The target is DUF2283 domain-containing protein.

Target sequence: MNSVRITYDSEGDTLYISFGQPRGGTGYQISDQILLRLEPAGCVPVGLTIFNFLHHINSGQGIELDDVDDDLATALASKPVSQFLRVRKHNGKLAAYLREPSLREAVST

Starting antibody Fv, with heavy chain (HC) and light chain (LC) each numbered sequentially: VH: QVQLVQSGAEVKKPGSSVKVSCKASGYTSTNYWINWVRQAPGQGLEWIGQIYAGNGETNYNAKFQGRVTITVDKSTTTAYMELSSLRSEDTAVYFCAGTKGPYPNYPLRYWGQGTTVTVSS VL: DIQMTQSPSSLSASVGDRVTITCKASQDIDGFLAWYQQKPGKAPKFLIYYAFILKWGVPDRFSGSGSGTDFTLTISSLQPEDFATYFCQQYDSFPFTFGQGTKLEIK

This is the structural model for those sequences.
Amino acid sequence: MNSVRITYDSEGDTLYISFGQPRGGTGYQISDQILLRLEPAGCVPVGLTIFNFLHHINSGQGIELDDVDDDLATALASKPVSQFLRVRKHNGKLAAYLREPSLREAVST
Amino acid sequence: QVQLVQSGAEVKKPGSSVKVSCKASGYTSTNYWINWVRQAPGQGLEWIGQIYAGNGETNYNAKFQGRVTITVDKSTTTAYMELSSLRSEDTAVYFCAGTKGPYPNYPLRYWGQGTTVTVSS
Amino acid sequence: DIQMTQSPSSLSASVGDRVTITCKASQDIDGFLAWYQQKPGKAPKFLIYYAFILKWGVPDRFSGSGSGTDFTLTISSLQPEDFATYFCQQYDSFPFTFGQGTKLEIK
């Protein structure tokens, strides 16, 4: 769980983050910009995909999240995911903010 | 639904040991930690340590290192906390508390009912 | 160890009041702070994690805020069942540490 792999597709402006060994999971499109993959039986994050990555990180705007249940909220608040997303309340809903130093650094190298 | 059920109250003499059990039910995997927290009469909460149900990995509060041993029996889904060289200051209610998921830095989501340990001469 | 300091230590309030309890960490804990409610003779009850996320089933009159070192728990309209002792807890680093508690009493 502590190993993190980051891959950036510059042609599609898509960031892929894998937590631990590559493995299958259930994908939850929690916004147009964020896909969070969990192990099938719980709240354990296995991957995070951020679409339109540079667009959103450069804007600094929060990404409103949809349909976040207890398992998704637990995963979003976990240490692995919190390294890359800061979750806050915005207009009565959850919103994700990209943690600029960590993510911008990852795509520079 | 996760439930944690602890063993009954204990009365102990100084210098002896106590072993408290915490039986977990309702977890669908071993991807969780059982934490131990105590509360002396009229006092706040003090974290003792934790164990991972999956592999028995432990983290201890250094204050208790050398006197505490936390174990888990996977076959019975029961965690144990043994505290040795008991002193009157160890008189407290001892709680077990479980996480939702495998990360050790998770909040204490599920709580046992508590086990009163009284240490007196 | 990270010291967690709550204030006030106790307060009296009436049903319907808005109350705010604060919790200060001795160093930056990001948002890794939980709130618990405890009634006499009972185990603590988990309310809030990651400073602001309510556990499923906790009434929305409870809210949390803060990050870094300064955190608050707010109850927007007290109900009779809310009179209890409240604890904050950091889970950023070991050992986990708790605030000393805030006793909320009926006026």

All structures and binding effects here are model predictions, and experiments might show something different.

## Mutant 1: CDR-H3 and CDR-L3

What does HC P102G + HC Y103F + LC Y91D + LC D92T do? It is predicted to impair binding severely, leaving no reliable complex. Beforehand, HC P102 rests on target V44, and HC Y103 on target M1, P45, S78 and P80. LC Y91 grazes target K79, which LC D92 holds by a salt bridge and a backbone hydrogen bond. Threonine cannot keep that charge pair, but no single mutation can be blamed.

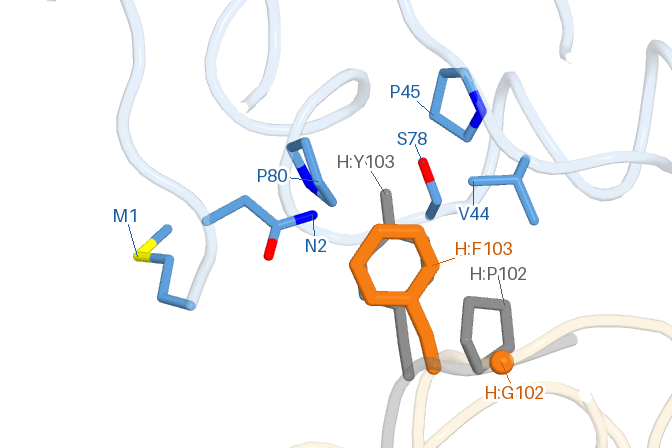
HC Y103F and HC P102G near target V44, P45, S78 and P80, with old side chains gray, new ones orange and target residues blue. These views use one predicted model apiece and draw its polar contacts as dashes; a bond that most other predictions lack is treated as absent in the text.

## Mutant 2: Two tyrosines

How does HC Y106F + LC Y49N fare? It comes out far behind in the prediction, with no dependable pose. In the working design, HC Y106 lies against target S78 and framework residue LC Y49 against target A77. One mutation removes a hydroxyl and the other a whole ring; this pair cannot separate their effects.

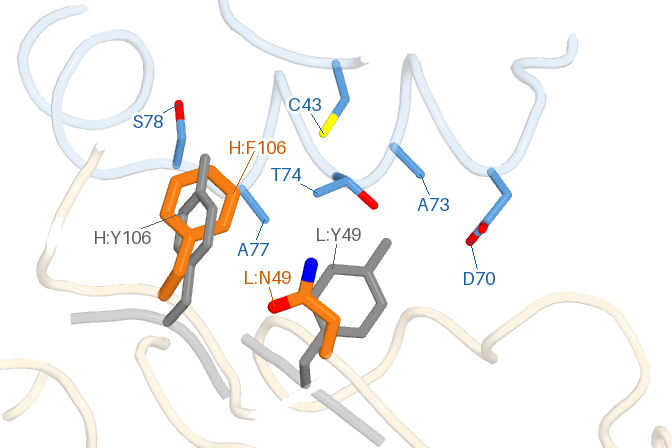
LC Y49N and HC Y106F near target A73, T74, A77 and S78.

## Mutant 3: The LC framework

What about LC Y49F alone? It is expected to hurt. The ring keeps target A77 and adds A73 and T74, while LC W56 reaches target D70. However, HC K100 stops packing against target D71, and LC D30 loses its salt bridge to target R86. The missing hydroxyl may help position the antibody.

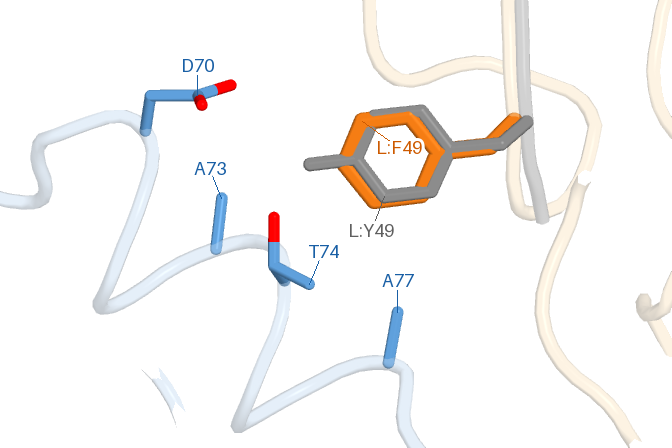
LC Y49F beside target D70, A73, T74 and A77.

## Mutant 4: A CDR-H3 glycine

What follows from HC G101F? Binding is predicted to diminish. Glycine only brushes target C43, whereas phenylalanine covers C43, V44, P45 and S78. HC Y106 gains target T74, but HC K100 loses its packing with target D71 and T74, and HC Y103 leaves target M1. The added bulk seems to displace useful neighbors.

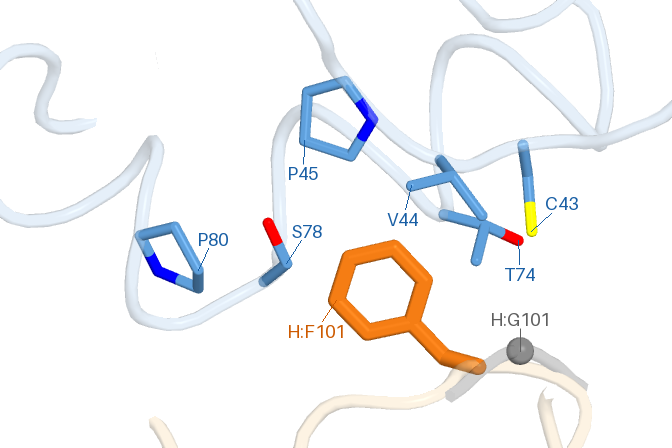
HC G101F among target C43, V44, P45 and S78.

## Mutant 5: A CDR-L1 aspartate

How does LC D30Q change things? It is predicted to be very damaging, and the model finds no convincing complex. The aspartate forms salt bridges with target R86 and R99. Neutral glutamine cannot, which suggests that these arginines need a negative partner.

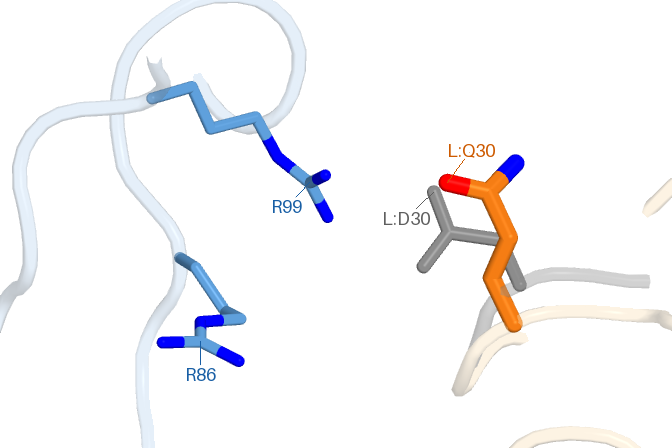
LC D30Q with target R86 and R99.

## Mutant 6: Three loops

Where does HC Y103G + LC F52I + LC I53S + LC D92L land? Far behind in the prediction, without a trustworthy pose. The mutations remove the HC Y103 ring from around target P45 and P80, and the LC D92 charge from target K79. They also shrink LC F52, which covers target V87, R88, K89 and L94, and LC I53, which skims target A77. Their separate costs are unknown.

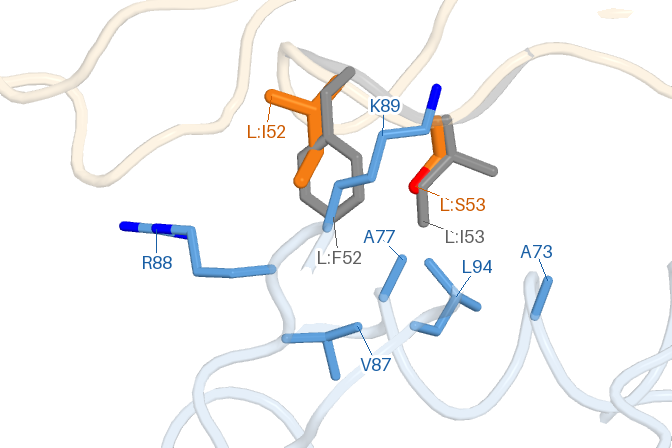
LC F52I and LC I53S laid onto the earlier design's pose, near target A77, V87, R88, K89 and L94.

## Mutant 7: A CDR-H3 tyrosine

What is the effect of HC Y103L? It is predicted to be tolerated, with no real gain, so the working design stays. Leucine keeps target M1 but gives up P45, S78 and P80, and the bridge from LC D30 to target R86 disappears. The aromatic ring appears dispensable.

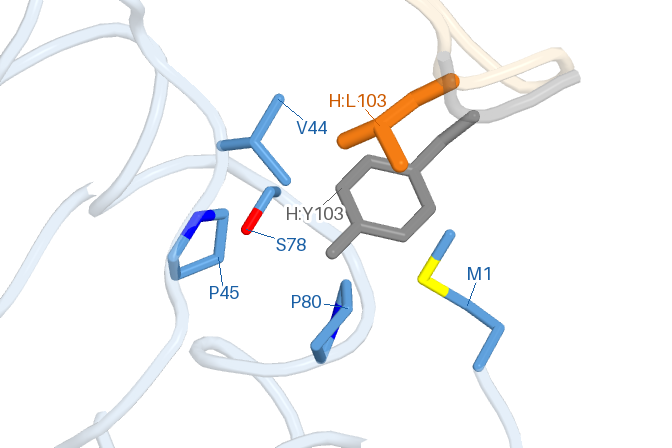
HC Y103L near target M1, P45, S78 and P80.

## Mutant 8: CDR-L2

And LC F52I on its own? It is predicted to improve binding and enters the working design. Isoleucine stays against target V87 and R88 but releases K89 and L94, and LC D30 again loses its bridge to target R86. A compact, branched side chain may fit this strand better, though the contacts do not explain the gain.

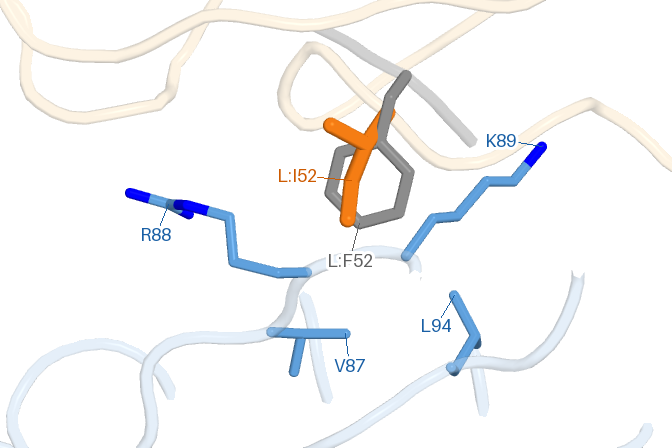
LC F52I beside target V87, R88, K89 and L94.

## Mutant 9: CDR-L1 and CDR-L3

What comes of LC D30E + LC Y91K? The pair is expected to hurt. Glutamate preserves the bridge to target R99, and lysine, like the tyrosine, hardly meets target K79. HC Y106 and HC P107 gain target C43 and T74 respectively, but HC K100 loses target T74 and its bridge to D70. That loss may matter, though either mutation could cause it.

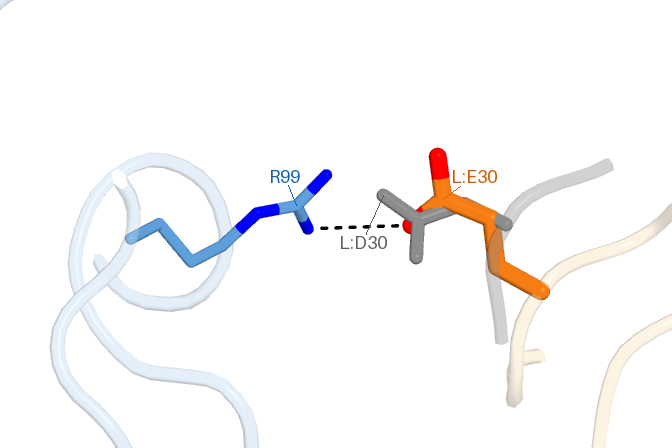
LC D30E with target R99.

## Mutant 10: Charges and a ring

How does HC K100R + LC D30R + LC F32I + LC D92G perform? Predicted binding is greatly diminished, and no credible pose remains. HC K100 normally bridges target D70 and D71, and LC F32 lies on target K79 and S82. Besides altering both, this mutant puts a positive charge where LC D30 meets target R99 and removes the acid paired with target K79. Poor charge matching is a plausible cause.

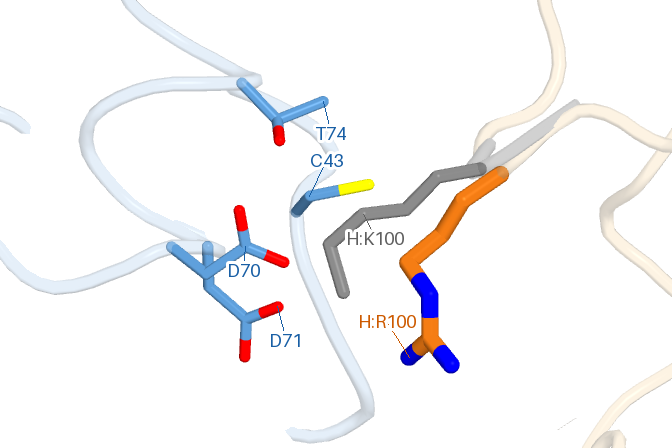
HC K100R laid onto the earlier design's pose, near target C43, D70, D71 and T74.

## Mutant 11: CDR-H1

What does HC N31S do? Predicted binding is essentially unchanged, and the mutation is not kept. Neither small polar residue makes lasting contact with the target, which probably explains the indifference.

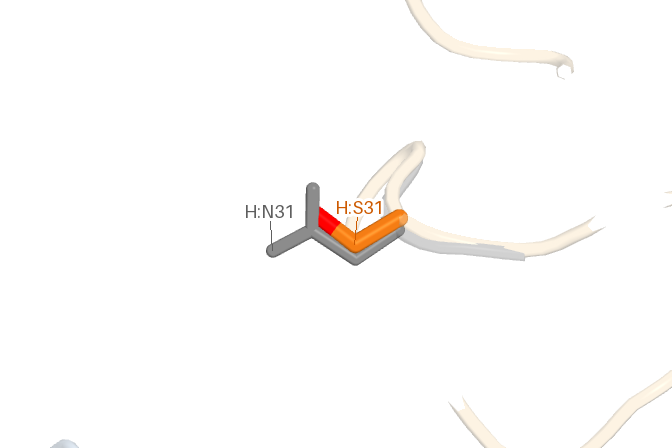
HC N31S, with no target residue close enough to draw.

## Mutant 12: Neighbors in CDR-H3

What about HC P102G + HC Y103L? The pair comes out ahead in the prediction, and both join the working design. Glycine mostly lets go of target V44, while leucine takes it up, keeping P45 and P80 but not S78. HC N31 gains a hydrogen bond to target E39, HC Y106 gains one to the target C43 backbone, and LC F32 reaches target S78, although HC K100 loses target T74. HC Y103L alone was neutral earlier, so glycine's flexibility may let the loop resettle.

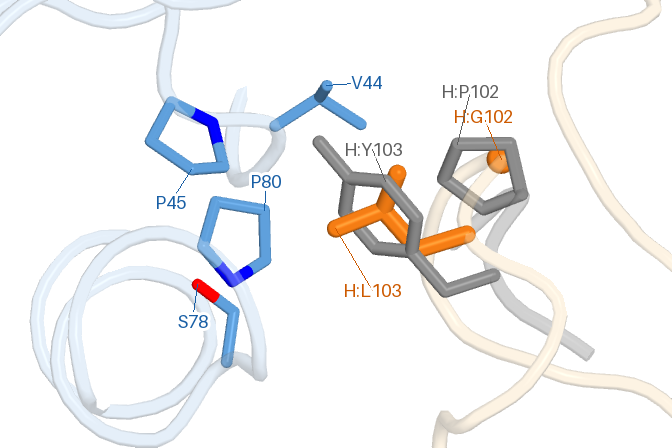
HC Y103L and HC P102G near target V44, P45, S78 and P80.

## Mutant 13: Both chains

How does HC N31S + HC N105Y + HC Y106F + LC G31D fare? It is predicted to boost binding and becomes the working design. LC D31 forms salt bridges with target R86, R88 and R99, where glycine had no stable contact. HC Y105 keeps target K79, and HC F106 keeps target T74 and S78 but loses the C43 hydrogen bond. HC S31 gives up the bond to target E39.

Elsewhere, HC G102 bonds backbone to backbone with target G42, and the LC G66 backbone bonds to target R88. Placing an acid among arginines is an appealing explanation, but that mutation is never tested alone.

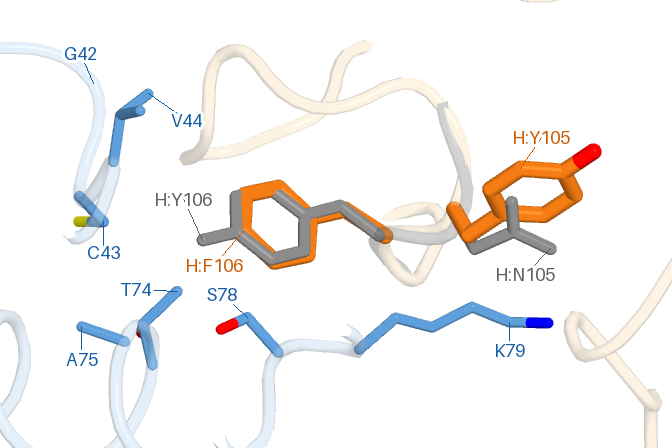
HC Y106F and HC N105Y near target C43, T74, S78 and K79.

## Mutant 14: A CDR-L2 tyrosine

What happens with LC Y50I? It is expected to hurt badly. Tyrosine spans target A77, S82 and V87 and hydrogen-bonds to S82; isoleucine retains only A77. Hydrogen bonds from LC I52, G66 and S67 to target K89, R88 and R86, respectively, also vanish. The tyrosine seems to anchor this whole edge.

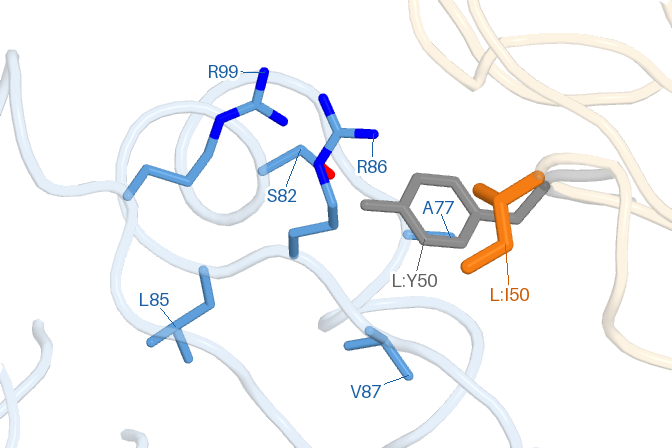
LC Y50I near target A77, S82 and V87.

## Mutant 15: Position 49

What does LC Y49N do by itself? It is predicted to impair binding sharply, with no reliable pose. Tyrosine now covers target A73, T74 and A77, a helix face that small, polar asparagine probably cannot fill. This mutation may also account for mutant 2, since HC Y106F sits in the working design.

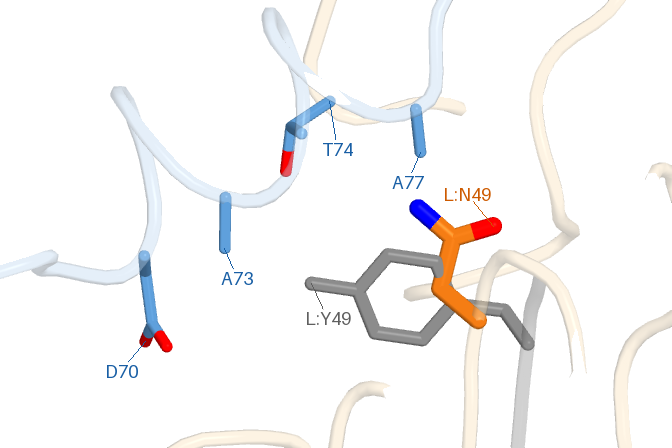
LC Y49N beside target A73, T74 and A77.

## Mutant 16: Framework and CDR-L3

Where does LC Y49F + LC Y91T come out? Well behind in the prediction, by a large margin. Phenylalanine keeps target A73, T74 and A77, and position 91 still only grazes target K79. HC Y105 and F106 gain contacts, but HC K100 loses its bridge to target D70, and HC G102 its bond to target G42. LC Y49F was unfavorable alone, and LC Y91T may add to the cost.

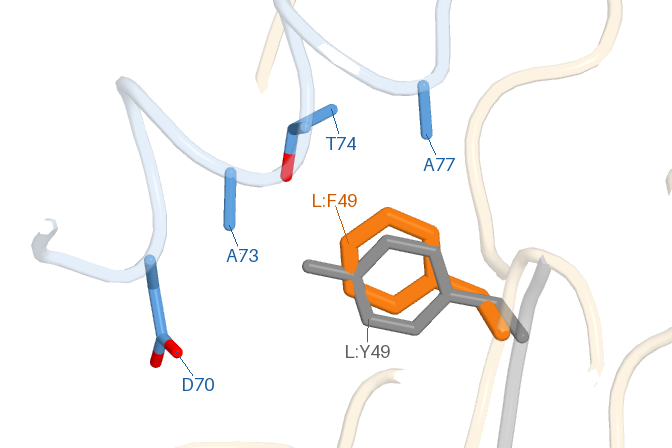
LC Y49F near target D70, A73, T74 and A77.

## What the target wants

The best design is mutant 13, carrying HC N31S + P102G + Y103L + N105Y + Y106F and LC G31D + F52I. Its interface is confidently modelled, and its predicted binding is far better than at the start.

Final sequence: VH: QVQLVQSGAEVKKPGSSVKVSCKASGYTSTSYWINWVRQAPGQGLEWIGQIYAGNGETNYNAKFQGRVTITVDKSTTTAYMELSSLRSEDTAVYFCAGTKGGLPYFPLRYWGQGTTVTVSS VL: DIQMTQSPSSLSASVGDRVTITCKASQDIDDFLAWYQQKPGKAPKFLIYYAIILKWGVPDRFSGSGSGTDFTLTISSLQPEDFATYFCQQYDSFPFTFGQGTKLEIK

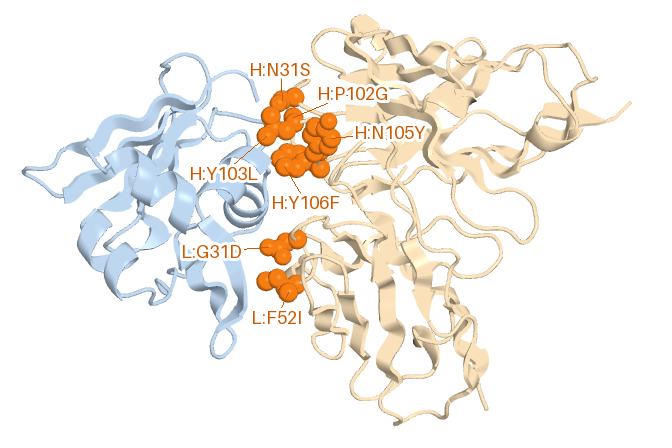
The final complex, with the target pale blue, the binder pale orange and side chains that differ from the start as orange spheres.

The predictions favor matched charges: aspartates at LC 30 and 31 facing the target's R86, R88 and R99 cluster, LC D92 facing target K79, and HC K100 and R109 facing the acidic patch around target D70.

Between these, they favor tyrosines at LC 49 and 50 over the target surface from A73 to S82, and compact isoleucine at LC 52 beside target R88. In CDR-H3, the favored combination is glycine at 102, leucine at 103 against target V44 and P80, and rings at 105 and 106 against target K79, S78 and T74, though these gains come only in groups.

The predictions argue against neutralizing LC D30, replacing LC Y49 or Y50, and adding bulk at HC G101. Every mutant altering LC Y91 or D92 also falls behind, always alongside other mutations. Extra contacts do not appear to pay when they loosen the hold of HC K100.